The target is a nuclear transport factor 2 family protein from Streptomyces.

Target sequence: MSHDYQAIVEKFIDVANEADDTRRRALIDALFTEDAEYCDPDAQLVGRDAIDAYLGRLSKNFPPGLSFGLTAKVNGHHDQARFSWQFGRPGAAVAGGTDVIIIEGQRVKRLHAFFN

Starting minibinder: PDTLLEYILELVREAIRRGVNKEKFLEEVSRIVREGREAGKDVFDIADVVFDYSAEVLLKAVGVDVDDLDEDLKKALWIFSKYLVNKALRAQ

Backbone model:
Amino acid sequence: MSHDYQAIVEKFIDVANEADDTRRRALIDALFTEDAEYCDPDAQLVGRDAIDAYLGRLSKNFPPGLSFGLTAKVNGHHDQARFSWQFGRPGAAVAGGTDVIIIEGQRVKRLHAFFN
Amino acid sequence: PDTLLEYILELVREAIRRGVNKEKFLEEVSRIVREGREAGKDVFDIADVVFDYSAEVLLKAVGVDVDDLDEDLKKALWIFSKYLVNKALRAQ
């Protein structure tokens, strides 16, 4: 149903910010389908293993106090949602973007990210 | 500066004041990115090379050894380097 979009996206933000290998993998297993596709300007990835390796490599390099955060309410309908994010500190972002996700069985089947 | 990234940006400004040519630095970053892409390297491998280059040029200019930076400051320099890679990729 339509009301889980915010929760699904917030879980993805938690994945993106999780530097601990064990916690991140558990979050990925719960959030992504087994064959999920992840695409941003830097990478095109298939499967939980590739997504986990990529996001872990990124999050392990975050200086203290820098993280991803949502910049607006998640907007979704049917099996898809769009959300906007920033990376940095609240009020002092160093990067931003907008993503679309495709949802299958309450999990993320595809994620497409566009950087500002 | 309130953040480690702000410290990196101030270090970059000081390196430029001490003679680092901004345009030549960015041209070399662009070359590293282009060559890494042509060699099939992923963005993290390219960012590692840009990090090494940034450390060599910028830190040397201000008299700092990269081995003397704490880990959080190294992470900030790496994030800065990743940002440069992303900008260069969009410009190509």

The structures here are computed, not measured, so read every effect on binding as a prediction.

What does K82M, lysine to methionine in the binder's fourth helix, do to the starting design?

Result: Predicted affinity falls. Binder Lys82 forms a salt bridge with target Asp42, whereas the mutant cannot be placed reliably on the target. Methionine has similar length but no charge, so the lost pairing is the likely cause. The starting design remains the reference, the best design so far, on which each new mutant is built.

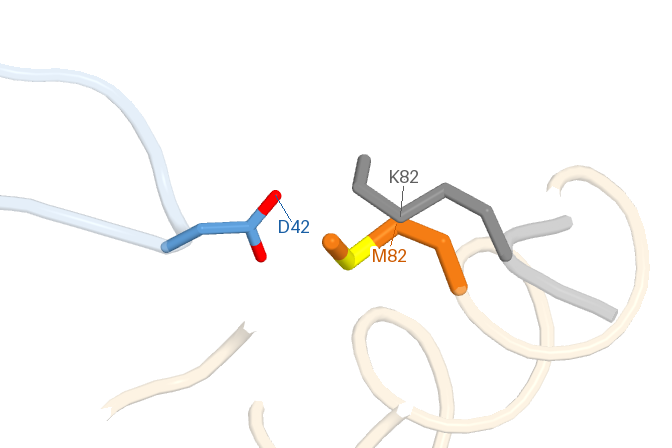
K82M beside target Asp42, with the old side chain in gray, the new one in orange and the target in blue. Only one of the repeated predictions is pictured each time, with dashes for its possible hydrogen bonds; the text goes by what most predictions agree on, which may be fewer bonds.

How does V43Y, a tyrosine in helix 3, compare?

Result: This mutant is a poorer predicted binder. Binder Val43 rests against target Asp42, and with tyrosine there the model finds no convincing arrangement of the complex. The ring may be too bulky for a spot that suits a compact side chain.

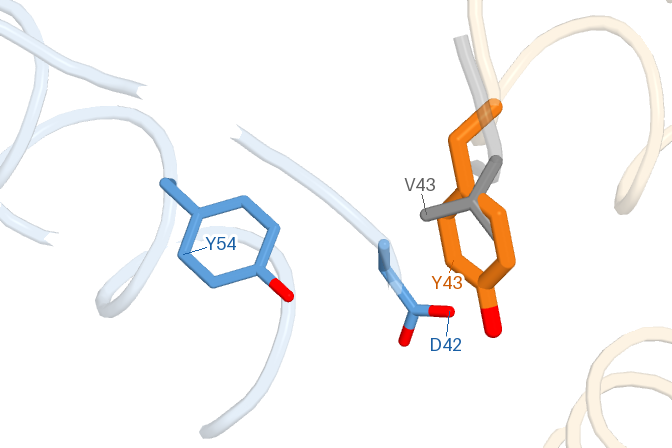
V43Y overlaid on the reference pose, with target Asp42 and Tyr54.

What happens with L5I, which swaps a leucine in helix 1 for its isomer?

Result: The mutation is predicted to be neutral. Binder Leu5 touches target Val94, and isoleucine keeps that contact while also reaching target Leu66. Moving the branch point of the side chain apparently gains little on this hydrophobic patch, and the reference keeps leucine.

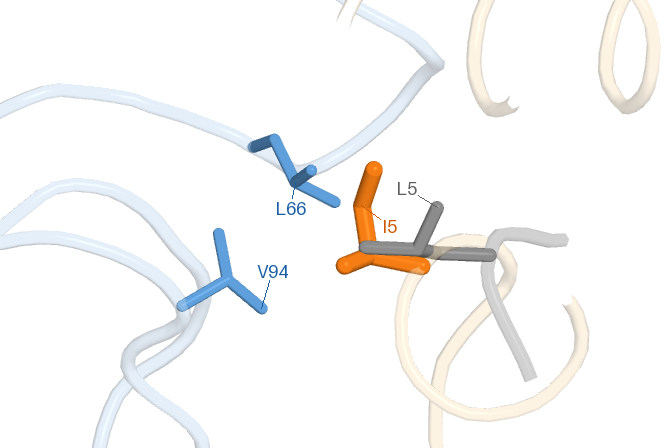
L5I with target Leu66 and Val94.

What is the effect of N86K, which adds a positive charge to helix 4?

Result: It is predicted to be deleterious. Binder Asn86 hydrogen bonds to target Asp42. Lysine might seem a natural partner for that acid, but the mutant's position on the target is uncertain. Perhaps the short amide fits a spacing that the longer lysine overshoots.

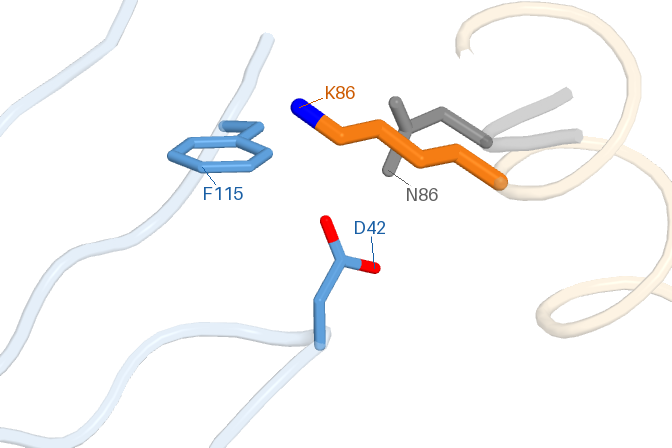
N86K with target Asp42 and Phe115.

Does F51V, trading a ring in helix 3 for a small branched side chain, change anything?

Result: Predicted affinity stays about level. Neither phenylalanine nor valine at binder position 51 makes a persistent contact with the target, which probably explains the indifference. The mutation is not carried forward.

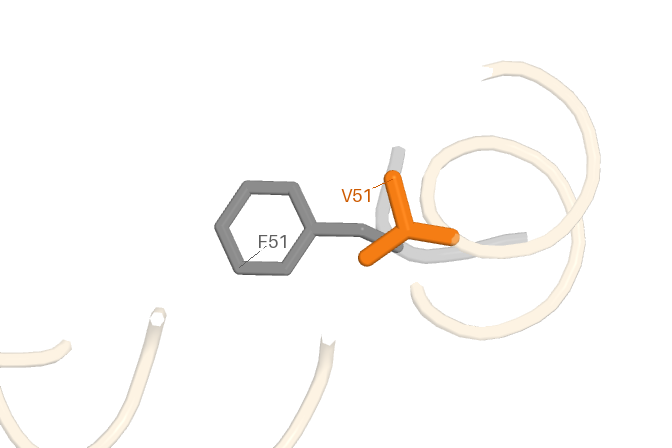
F51V, with no target residue near enough to show.

How does the binder respond to D42L, in the loop before helix 3?

Result: Its predicted affinity drops. The binder's own Asp42, distinct from the target residue of the same name, makes a salt bridge with target Arg57. Leucine cannot pair with that charge, a plausible reason why this mutant yields no dependable model of the complex.

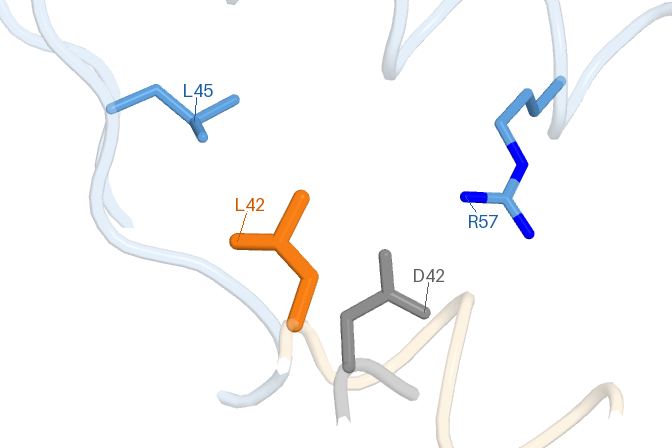
Binder mutation D42L with target Leu45 and Arg57.

What about W78N, tryptophan to asparagine in helix 4?

Result: The change makes a poorer predicted binder. Binder Trp78 lies against target Asn61, and the asparagine mutant has no well-defined docking. An amide can offer hydrogen bonds, but it probably cannot replace the broad, flat surface of the indole ring.

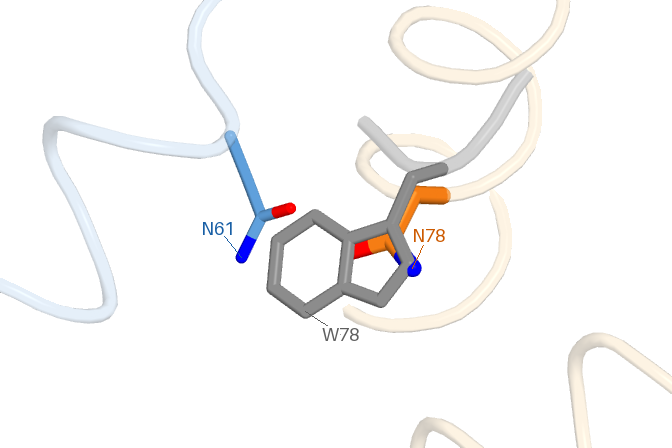
W78N next to target Asn61.

Does it matter if E6D shortens an acidic side chain in helix 1 by one carbon?

Result: Predicted affinity rises, and the E6D mutant becomes the reference. Neither Glu6 nor Asp6 of the binder engages the target consistently in this comparison. Elsewhere, binder Arg90 stops packing against target Phe115. These contacts do not explain the gain.

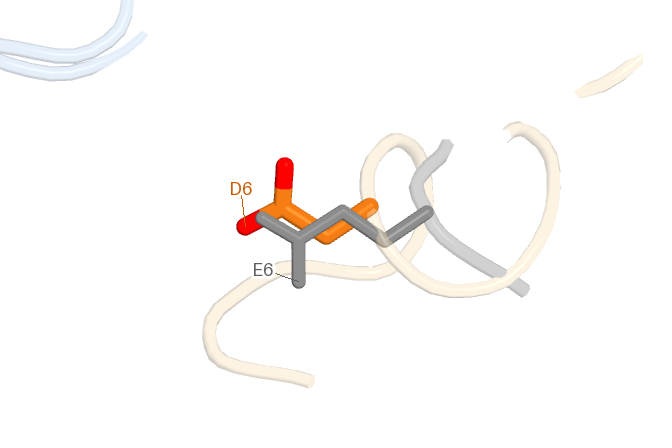
E6D, with no target residue within drawing range.

What does F44E, a glutamate in helix 3, do to this new reference?

Result: Predicted affinity falls sharply. Binder Phe44 nestles against Tyr54, Arg57 and Leu58 on a target helix, while the mutant cannot be docked with confidence. Glutamate could in principle pair with the arginine, but it removes the ring and puts a charge beside largely nonpolar side chains, which is probably costly.

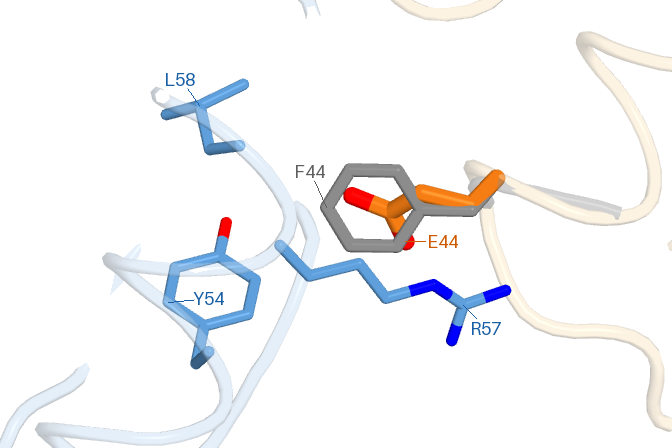
F44E superimposed on the reference pose, with target Tyr54, Arg57 and Leu58.

And how does F44V fare at the same position?

Result: Valine is predicted to be deleterious as well. The ring's packing against target Tyr54, Arg57 and Leu58 again gives way to an uncertain complex. The penalty is smaller than with glutamate, suggesting that nonpolar character helps here but that the site also needs phenylalanine's size or shape.

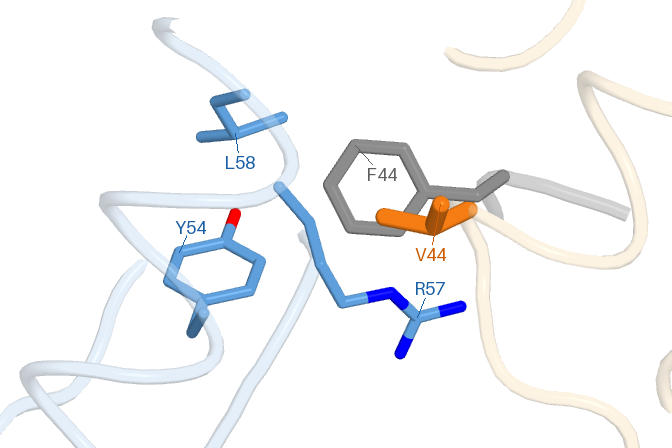
F44V with target Tyr54, Arg57 and Leu58.

What follows when Y83F takes a hydroxyl off a ring in helix 4?

Result: The mutation is predicted to be beneficial and joins E6D in the reference. Binder Tyr83 only grazes target Val94, whereas Phe83 settles against target Ala95 on the same strand. Without its polar tip, the ring may sit more comfortably on this nonpolar surface. Its neighbors gain contacts too: binder Lys82 with target Leu58, binder Leu89 with target Asp42, and binder Arg90 with target Pro41.

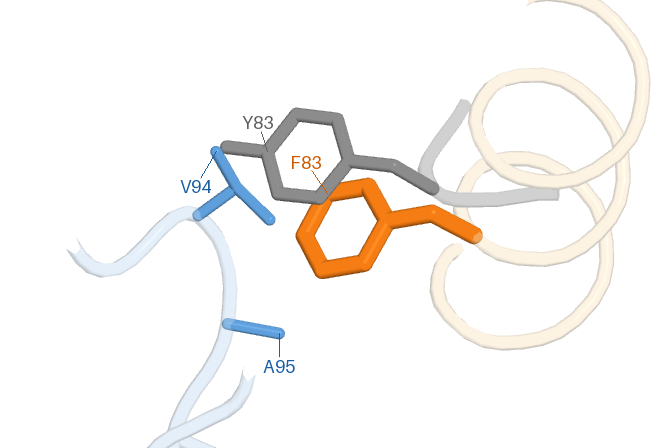
Y83F with target Val94 and Ala95.

How does K82Q, a polar but uncharged replacement in helix 4, turn out?

Result: This is a much poorer predicted binder. In the reference, Lys82 both pairs with target Asp42 and leans on target Leu58. With glutamine, no trustworthy binding geometry emerges. Methionine and glutamine differ in polarity, yet both lower predicted affinity, which points to the positive charge as the feature that counts.

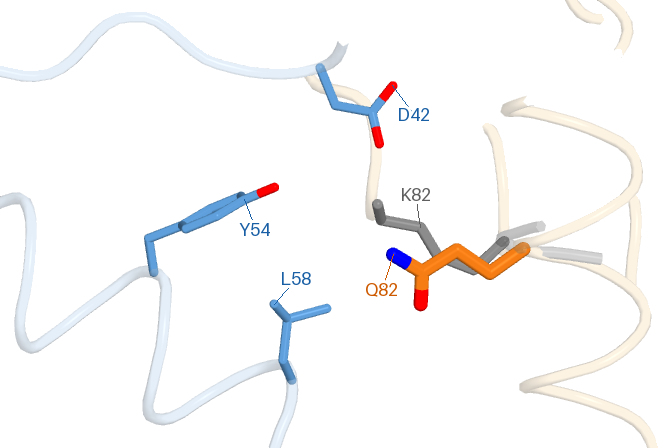
K82Q with target Asp42, Tyr54 and Leu58.

What comes of L89K, a lysine near the end of helix 4?

Result: Predicted affinity goes up, so the reference becomes E6D/Y83F/L89K. Binder Leu89 simply rests against target Asp42. Lys89 forms a salt bridge with it and hydrogen bonds to the backbone of target Pro41, likely a better chemical match for this acidic loop. The contrast with N86K suggests that the charge must come from a suitable position.

Other contacts rearrange. Binder Lys75 gains a hydrogen bond to the backbone of target Lys60, binder Arg90 moves its packing to target Asn116, and binder Lys82 comes away from target Leu58.

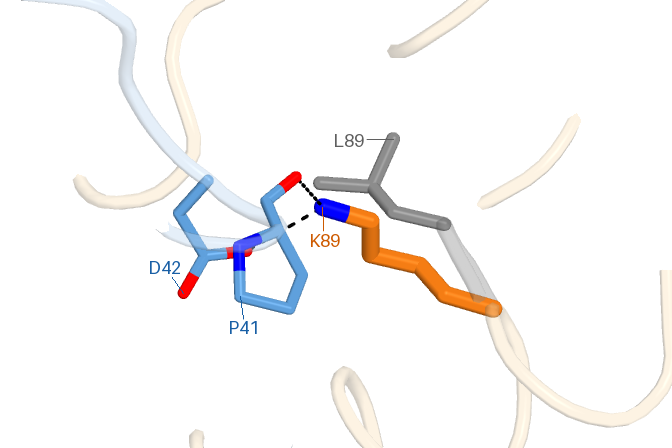
L89K with target Pro41 and Asp42.

Where does A76L, alanine to leucine in helix 4, leave the design?

Result: It is a poorer predicted binder than the reference. Both side chains touch target Pro63, so the added bulk finds no new partner, while binder Thr3 and Leu5 lose contact with target Leu66. The larger residue may nudge the binder enough to loosen its N-terminal end from the target.

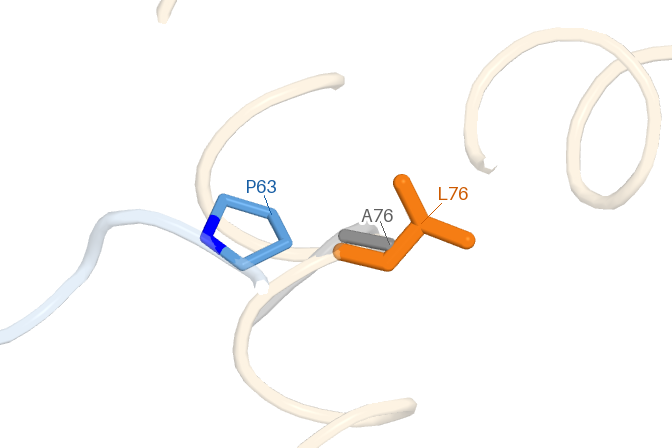
A76L beside target Pro63.

What does R90L do, close to the binder's C-terminus?

Result: It is predicted to be strongly deleterious. Binder Arg90 hydrogen bonds to the backbone of target Phe115 and Asn116 and packs against the latter. Leucine, whose side chain cannot donate hydrogen bonds, merely brushes Asn116. The bond from binder Lys75 to target Lys60 also disappears. Arginine's reach and polar tip appear to secure this end of the helix.

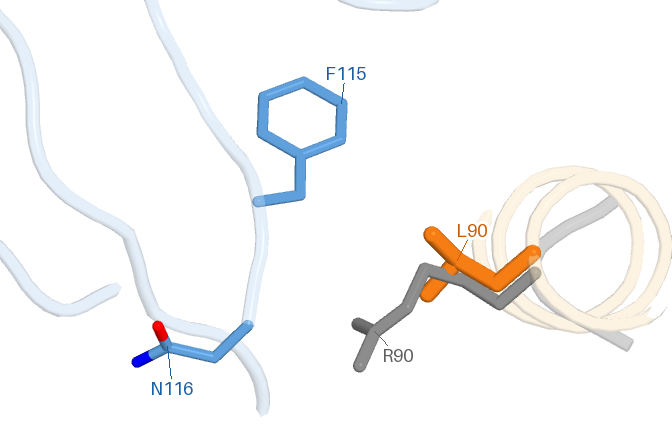
R90L with target Phe115 and Asn116.

How does serine compare with tryptophan in W78S, back along helix 4?

Result: Predicted affinity drops steeply. Binder Trp78 covers target Asn61, but Ser78 makes no lasting contact. Binder Lys75 also loses its hold on target Lys60, Asn61 and Pro63, although binder Lys82 regains target Leu58. Together with W78N, this suggests that the large ring supplies contact surface and helps seat its neighbors.

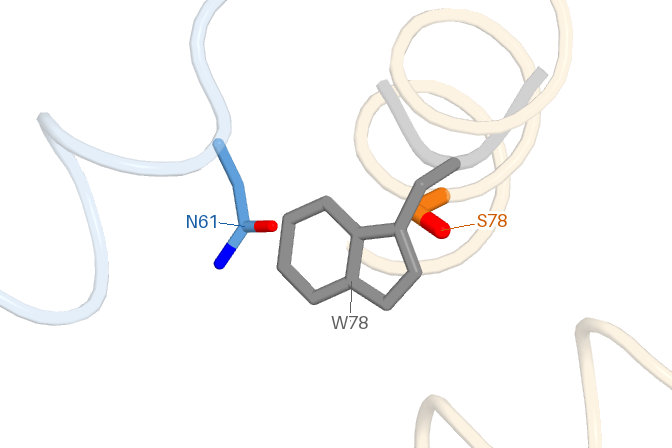
W78S next to target Asn61.

What does F44E do now that the reference also carries Y83F/L89K?

Result: Once again the mutant is a far poorer predicted binder. Binder Phe44 still sits against target Tyr54, Arg57 and Leu58, and glutamate again leaves the complex unresolved. The gains on helix 4 evidently cannot make up for losing this ring on helix 3.

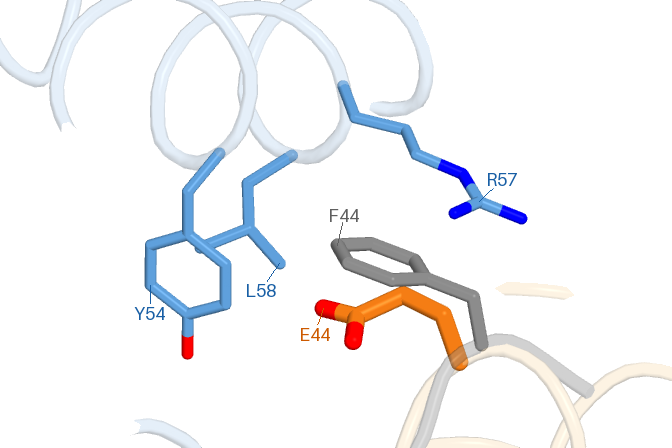
F44E laid over the pose of the current reference, with target Tyr54, Arg57 and Leu58.

What happens when L5Y puts an aromatic side chain in helix 1?

Result: Predicted affinity rises substantially, and L5Y enters the reference. Binder Tyr5 contacts target Leu66 and Val94, just as Leu5 does in the preceding reference. Elsewhere, binder Lys75 picks up target Phe62 and binder Thr3 leaves target Arg89. Since isoleucine is predicted to be neutral in the starting design, the broader ring may cover this patch better than either aliphatic residue, though the contacts alone do not account for so large a gain.

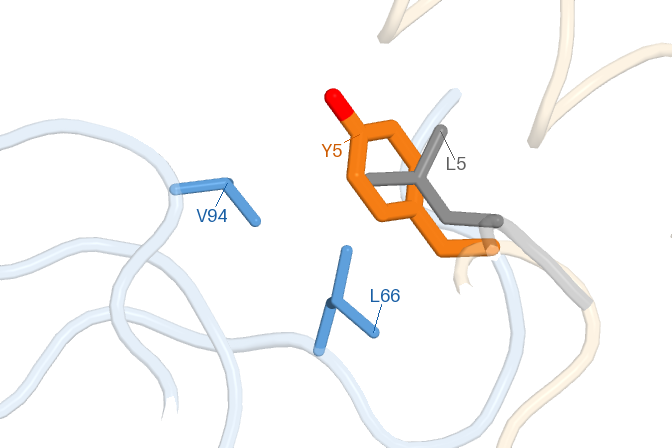
L5Y with target Leu66 and Val94.

What is the outcome of K75L, lysine to leucine in helix 4?

Result: The mutation is predicted to be deleterious and is not kept. Binder Lys75 hydrogen bonds to the backbone of target Lys60 and lies along target Asn61, Phe62 and Pro63. With leucine the binder shifts, and Leu75 meets target Phe62 and Val94. Binder Thr3 trades target Leu66 for Ala93, Val94 and Ala95, while binder Asp2 loses its salt bridge with target Arg89. Lysine's backbone bond may help hold the binder in register.

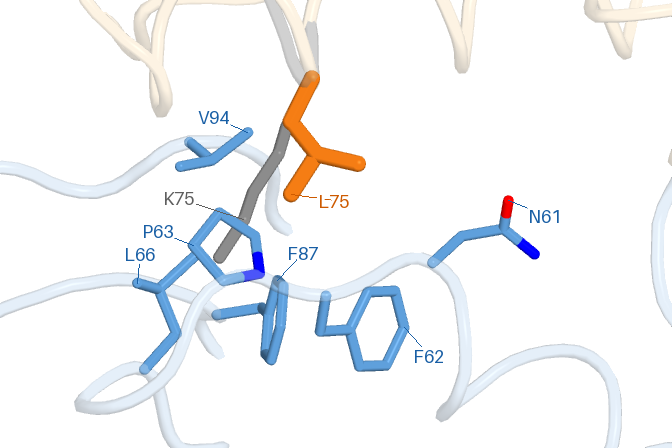
K75L with the reference binder overlaid on the mutant's pose, showing target Asn61, Phe62, Pro63, Leu66, Phe87 and Val94.

The highest-ranked design of the series is L5Y/E6D/Y83F/L89K, a far better predicted binder than the start, with a confidently modeled interface.

Final sequence: PDTLYDYILELVREAIRRGVNKEKFLEEVSRIVREGREAGKDVFDIADVVFDYSAEVLLKAVGVDVDDLDEDLKKALWIFSKFLVNKAKRAQ

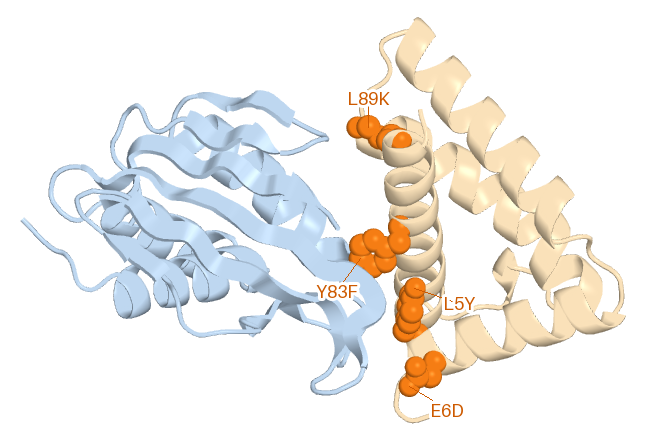
The final complex, with the target in pale blue, the binder in pale orange and the L5Y/E6D/Y83F/L89K side chains as orange spheres.

So what does this target want from a binder? Around target Asp42, the predictions favor well-placed positive charge: lysines at binder positions 82 and 89, each making a salt bridge. Nearby they prefer the compact binder residues Val43 and Asn86 to the larger replacements tried, with Asn86 lying against target Phe115 in the final model. The target's arginines take acidic partners. Binder Asp42 pairs with target Arg57, and binder Asp2 and Asp6 pair with target Arg89, although the Asp6 bridge is not evident when E6D is first introduced.

The predictions also favor aromatic rings for packing. Binder Phe44 fits against target Tyr54, Arg57 and Leu58, and binder Trp78 against target Asn61. Binder Tyr5 covers target Leu66 and Val94, while binder Phe83, preferred without a hydroxyl, meets target Phe87, Val94 and Ala95. Where the target offers its backbone, long hydrogen bond donors do best, with binder Lys75 reaching target Lys60 and binder Arg90 reaching target Asn116.

To preserve predicted affinity, avoid shrinking the binder's rings at positions 44 and 78, putting an acid at 44, removing the charges at 42, 75, 82 or 90, or adding bulk at 43, 76 or 86.